# Tuning a helical minibinder against a phosphatase-like domain

A surface that mixes exposed hydrocarbon with charged groups poses a double problem. A binder must cover the nonpolar patches without crowding them, while supplying partners for the polar groups it shields from water. The target here presented such a surface. It was a phosphotyrosine protein phosphatase I domain-containing protein from Pleomorphomonadaceae, possibly represented by just one domain.

Target sequence: MQTVDVLFLCETNSATSLMAEALLNQRGDTRIRAFSAGSRPAAAMLPEAAQALEQRAIPTDGLEPKSWTIFALPGGLRPHIVVDLATVTWTEPDCARLAEYATLRWPLRDPALIERKADRRVVTETVLNALQTRISGELMRRIDSVRQAIDSEQPPASKLWA

Starting binder, 84 residues: DEEYRRRERELIEWYEERLRYIIKILRNLIRQLRREDDPEERDLLRQAIRWLRKEIKLFPRHFPQHLRRFRRRHRRRRRRRRRR

A model of the two together, with the target as the first chain:
């Protein structure tokens, strides 16, 4: 009954990674928990991202930007799978460290970094569609693989051998 | 309808498991904050605790909306099956 924890990383945690978190959690699989974080979290979720989810009847309550450092704390949230959604090189040492351990790298544009509002809507929809495809395909395959490894792992140095 | 009831139970269990996990982590971070002397680490712990508390507060609002959407989809499928 081991749960697979998935962390989505992007720069602002206001669009791409929040949408990914929402899409994965929307599946309602009790063995999967999604979280998201950013290297430079924005103040609030991008309105275009919230609108895109709401148009698909996906609730946006509880989606808000947060610092990746929360996942670096001892005893904190420790993901099994890190999905790096950034298109840029990580510049902060601790954030770069998390990105180095990324299980998957899906460089997707962050709509929050796009200045023109019309372009943000188009990119948001494009990114959302790409996320749906990649989550249902590659990510789910990786989750199944991790779940199998967790279910089959036994410590070879158990007390039984001491 | 047995499948529907099973999927509904699974959805409820998912939300409850997520809440329990978040509460467990929150308790761990509060314990760490009591022992931490470094001002920068204390600030990070306070930020994380604040975010987790907010997620717990929002959970009762978030969970019922998801459950209502699941139930509504089931009612639509039942109506279509009856007409055929």

All structures and binding changes were computed, with each outcome reflecting a model's assessment of the interface rather than a measurement. Each design was built from the current lead and compared with it, beginning with the starting binder.

## Ala48Lys

Ala48, in the binder's second helix, rested against target Ile70. Replacing it with lysine was predicted to be harmful, and the design was set aside. The model could not place the binder reliably. A long, charged side chain probably suited this nonpolar spot poorly.

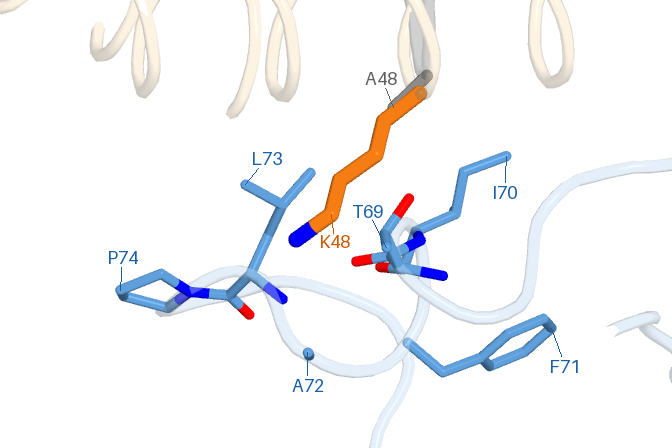
Ala48Lys overlaid on the earlier pose near target Ile70 and Leu73, with the old side chain gray, the new one orange and target residues blue. Here and below, any dashes link polar atoms that lie close in one sampled model; only those that persist from model to model count as bonds in the text.

## Leu52Met

Leu52, also in the second helix, had no persistent contact with the target. With methionine there, predicted binding was much stronger, and this design became the current lead.

Met52 made no persistent contact either, but binder Trp14 and Arg18 now reached target Thr3, and binder Glu55 met target Phe35. The flexible methionine may have helped the helices settle differently, although its own contacts did not explain the gain.

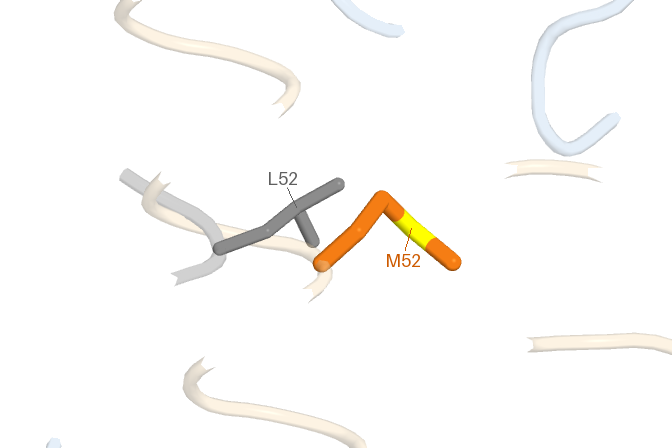
Leu52Met, with no target residue close enough to be drawn.

## Glu10Pro/Leu44Ile/Leu45Ser/Phe63Pro

In the binder, Glu10 grazed target Met1, Leu44 lay against target Thr69, Leu45 covered target Leu73, and Phe63 had no lasting contact. The four substitutions were predicted to diminish binding greatly and were dropped.

Ile44 reached target Thr69 and Leu73, but Ser45 only brushed Leu73. Lost nonpolar cover was one plausible cause. Another was Pro10 in the first helix, since proline cannot donate a backbone hydrogen bond.

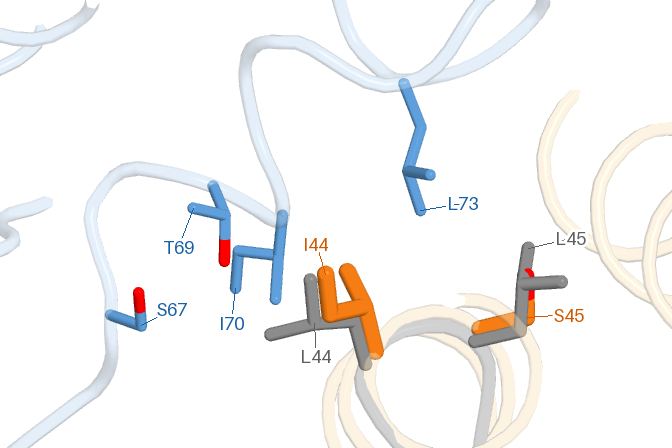
Leu44Ile and Leu45Ser near target Thr69, Ile70 and Leu73.

## Trp14Asp

Trp14, in the binder's first helix, leaned on target Met1 and Thr30 and hydrogen-bonded to target Thr3. Aspartate was predicted to be neutral, so the lead stood.

Asp14 formed a hydrogen bond to the backbone of target Met1. Evidently the large ring was dispensable, perhaps because a polar contact served equally well at this edge.

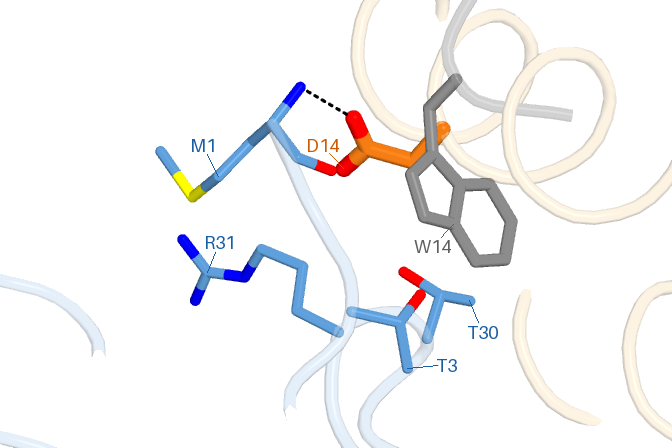
Trp14Asp near target Met1, Thr3, Thr30 and Arg31.

## Glu10Gln/Arg18Phe

Binder Glu10 skimmed target Met1, while Arg18 lay against target Thr3 and formed a salt bridge with target Asp5. The doubly substituted design was expected to be a much weaker binder and was not kept.

No dependable binding arrangement emerged. Phenylalanine could not replace arginine's charge pairing, a likely cause, though Gln10 may have contributed.

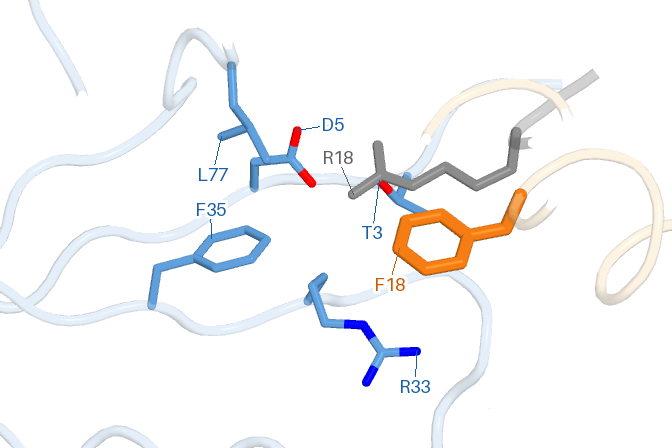
Arg18Phe near target Thr3, Asp5 and Arg33.

## Glu55Gln

Glu55, in the binder's second helix, formed a salt bridge with target Arg33 and rested on target Phe35. Glutamine was predicted to be highly deleterious, and glutamate stayed.

The binder shifted, leaving Gln55 in glancing contact with target Gly62 and Glu64. Binder Tyr21 and Asn28 gained contacts, but binder Arg18 lost its bridge to target Asp5. Because glutamine is nearly glutamate's size but uncharged, this single substitution suggested that the negative charge helped hold the binder in position.

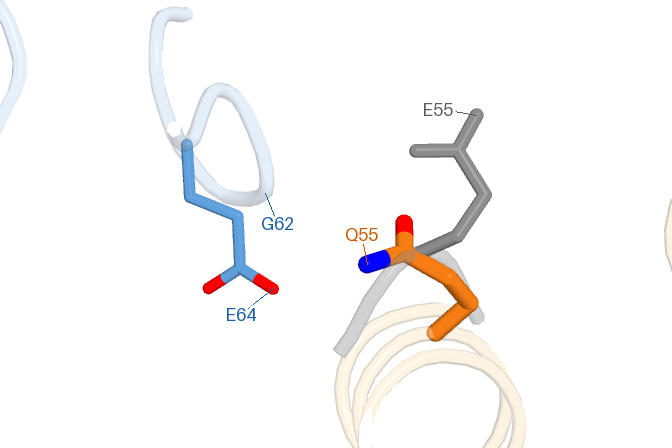
Glu55Gln near target Gly62 and Glu64, with the old binder overlaid on the new pose.

## Gln47Trp

Binder Gln47 made only light contact with target Ile70. Predicted binding was far weaker with tryptophan, which was discarded. The binder's placement became uncertain, possibly because the rigid double ring was too bulky beside the target's helix.

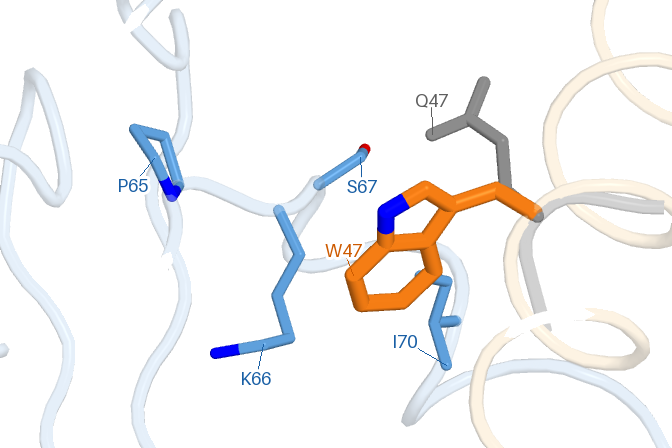
Gln47Trp overlaid on the earlier pose near target Lys66, Ser67 and Ile70.

## Leu11Ala/Trp14Phe/Arg18Ile/Phe63Thr

Binder Leu11 and Phe63 had no regular target partners. Trp14 touched target Met1, Thr3 and Thr30, and Arg18 paired with target Asp5. This combination was predicted to be very harmful and was rejected.

The model found no convincing complex. Losing the salt bridge at position 18 was again a suspect, but three other substitutions accompanied it.

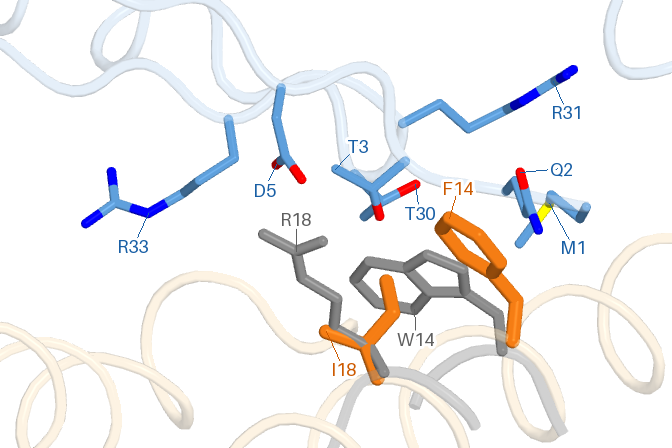
Trp14Phe and Arg18Ile overlaid on the earlier pose near target Met1, Thr3, Asp5 and Thr30.

## Arg18Leu/Leu29Gln/Glu41Tyr/Pro64Asp

Binder Arg18 engaged target Thr3 and Asp5. Leu29 lay against target Leu73, which Glu41 also grazed, and Pro64 had no stable contact. Changing all four was predicted to diminish binding sharply, leaving the lead in place.

The binder again lacked a reliable position. Every nonpolar replacement of Arg18 had now fared badly, though never alone, and here polar Gln29 may also have spoiled a leucine-to-leucine contact.

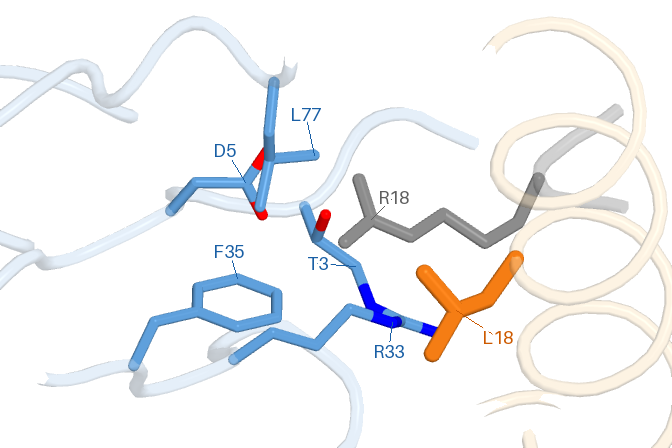
Arg18Leu near target Thr3, Asp5 and Arg33.

## Ile25Val/Leu45His/Gln47His/Ala48Gly

Binder Ile25 sat against Gly76 and Leu77 in a target loop. Leu45 contacted target Leu73, and Gln47 and Ala48 met target Ile70. The resulting design was expected to be a weaker binder and was not adopted.

Val25 and His45 kept their partners, and His47 reached target Lys66 and Ile70. However, Gly48 scarcely met Ile70, and binder Glu55 left target Phe35. Smaller side chains and glycine's poor helix-forming tendency may have loosened the fit.

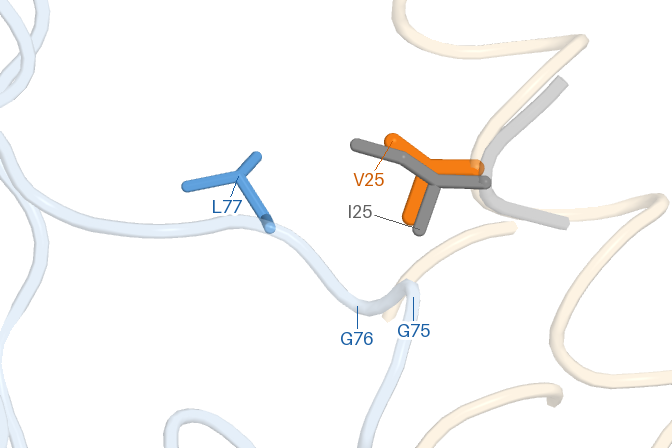
Ile25Val beside target Gly75, Gly76 and Leu77.

## Ile25Tyr

Here binder Ile25, with its contacts to target Gly76 and Leu77, was changed alone. Tyrosine was predicted to be strongly deleterious and was not retained. No trustworthy pose resulted, suggesting that the larger ring was harder to accommodate against this loop.

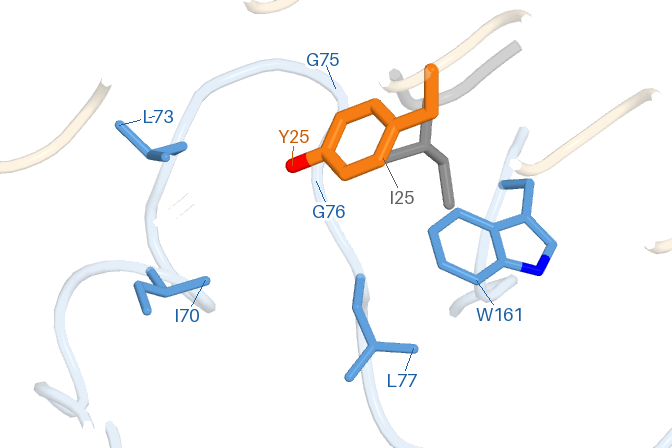
Ile25Tyr near target Leu73, Gly75, Gly76 and Leu77.

## Pro64Ser

Pro64, in a binder loop, had no consistent target contact. Serine was predicted to be harmless but no improvement, so proline remained.

Ser64 likewise found no partner. A salt bridge appeared between binder Arg61 and target Asp61, showing that an extra contact need not strengthen predicted binding.

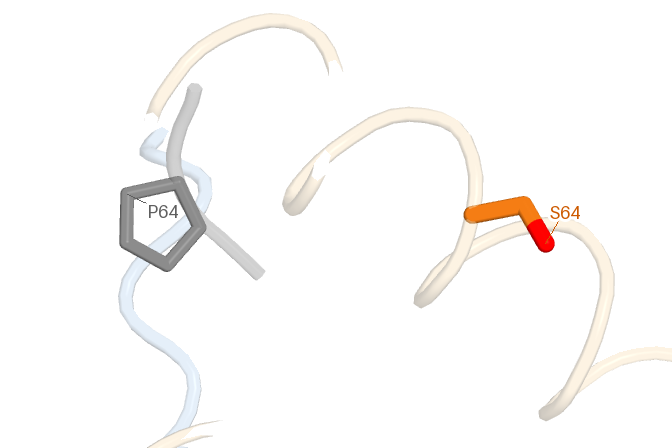
Pro64Ser with the old binder overlaid on the new pose and no target residue near enough to draw.

## Glu17Asp/Leu45Glu/Glu55Lys/Leu58Val

Binder Glu17 and Leu58 lightly touched target Met1 and Gly62, respectively. Leu45 covered target Leu73, and Glu55 engaged target Arg33 and Phe35. Predicted binding was much weaker after these substitutions, and none was kept.

The model could not settle on a complex. Lys55 would probably be repelled by target Arg33, consistent with Glu55Gln, while Glu45 would bring charge to a nonpolar patch.

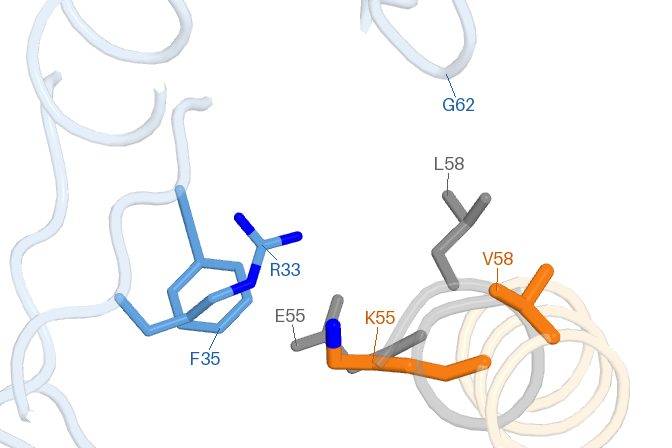
Glu55Lys and Leu58Val overlaid on the earlier pose near target Arg33, Phe35 and Gly62.

## Ile25Lys/Leu29Ile/Gln47Arg/Lys54Ile

Binder Ile25 contacted target Gly76 and Leu77, Leu29 met target Leu73, Gln47 brushed target Ile70, and Lys54 paired with target Glu64. Together the substitutions were predicted to be severely harmful, and the lead was unchanged.

No credible pose was found. The design both put charge against a nonpolar loop and removed a salt bridge, and either could have been responsible.

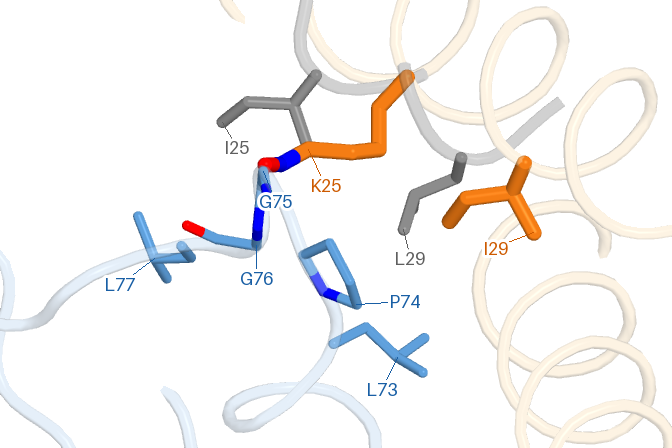
Ile25Lys and Leu29Ile along the target loop from Leu73 to Leu77.

## Leu11Met/Trp51Phe

Binder Leu11 had no sustained target contact, whereas Trp51, in the second helix, nestled among target Phe35, Lys66 and Phe71. The pair was predicted to boost binding and became the current lead.

Phe51 kept those partners and added target Ile70, and binder Met52 now reached target Leu77. The smaller ring may have let the helix seat more snugly. Met11 stayed out of contact, but an indirect contribution could not be excluded.

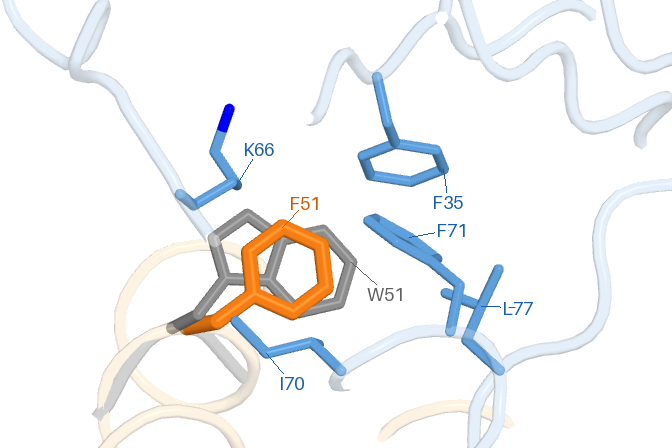
Trp51Phe among target Phe35, Lys66, Ile70, Phe71 and Leu77.

## Tyr4Met/Trp14Asp/Gln65Arg/Arg69Gln

Binder Tyr4 and Gln65 lacked lasting contacts. Trp14 touched target Met1, Thr3, Thr30 and Arg31, and Arg69 hydrogen-bonded to the backbone of target Gly28. The combination was predicted to be beneficial, and all four substitutions entered the current lead.

Asp14 bonded to the backbone of target Met1 and formed a salt bridge with target Arg31, while the other new residues had no persistent partners. Elsewhere, binder Glu17 bonded to target Met1, binder Phe59 met target Arg33, and binder Arg61 paired with target Asp61. These contacts may have helped, but Trp14Asp alone had been neutral in an earlier lead, so it could not take sole credit.

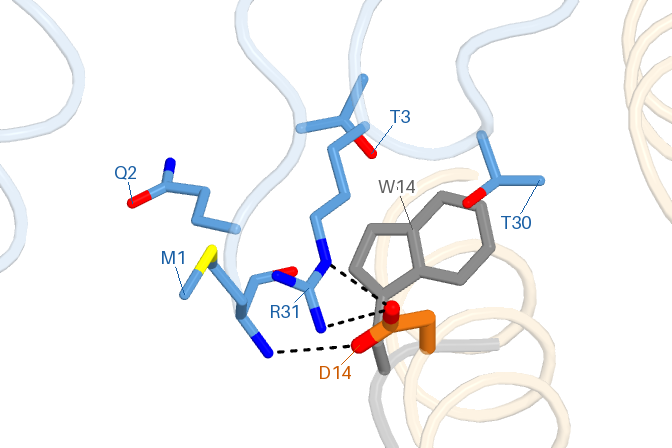
Trp14Asp near target Met1, Thr30 and Arg31.

## Asp14Glu/Ile25Tyr

Binder Asp14 engaged target Met1 and Arg31, and Ile25 lay against target Gly76 and Leu77. Substituting both was predicted to diminish binding, so the lead was retained.

Glu14 still touched target Met1 and Arg31 and hydrogen-bonded to target Thr30, but the salt bridge was gone. Tyr25 found room along target Gly75, Gly76 and Leu77, while binder Glu17 and His62 lost hydrogen bonds to the target's backbone. The larger side chains may have nudged the binder out of alignment.

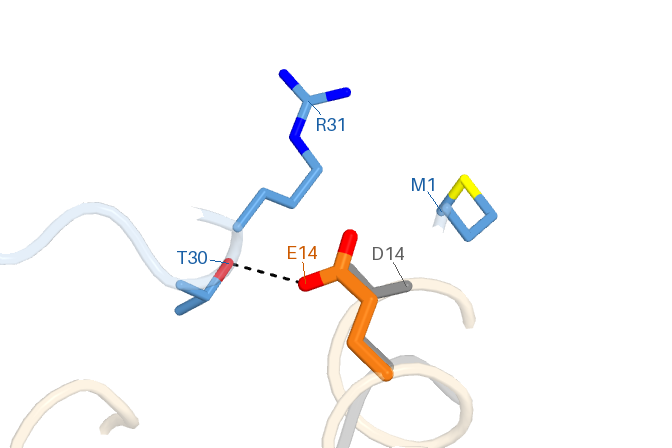
Asp14Glu near target Met1, Thr30 and Arg31.

## The resulting binder

The best design carried Tyr4Met/Leu11Met/Trp14Asp/Trp51Phe/Leu52Met/Gln65Arg/Arg69Gln. Its interface was modelled with confidence, and it was expected to be a much stronger binder than the starting design.

Final sequence: DEEMRRREREMIEDYEERLRYIIKILRNLIRQLRREDDPEERDLLRQAIRFMRKEIKLFPRHFPRHLRQFRRRHRRRRRRRRRR

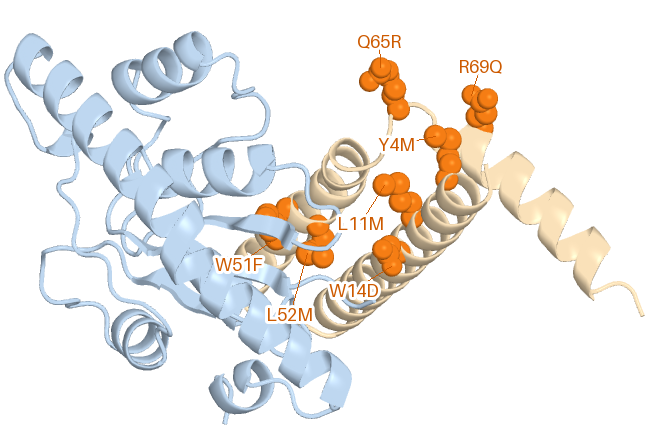
The final complex, with the target pale blue, the binder pale orange and side chains that differ from the start shown as orange spheres.

## What this target wants from a binder

The predictions favored modestly sized nonpolar side chains over the target's stretch from Ile70 to Leu77. Binder Ile25 covered target Gly76 and Leu77, Leu44 and Leu45 covered target Leu73, and Ala48 fitted against target Ile70. Binder Phe51 sat among target Phe35, Lys66, Ile70 and Phe71. Methionine at binder position 52 gave the clearest gain from a single substitution, apparently indirectly at first.

Around this patch, the predictions favored complementary charges. The best evidence supported binder Glu55 opposite target Arg33. Binder Arg18 opposite target Asp5 was supported only by combined substitutions, and the pairings of binder Lys54 with target Glu64 and binder Asp14 with target Arg31 were less firmly established.

The predictions argued against removing the negative charge at binder position 55, making position 18 nonpolar, placing large aromatic rings at positions 25 or 47, and introducing charge at position 48 or, more tentatively, at 25 and 45.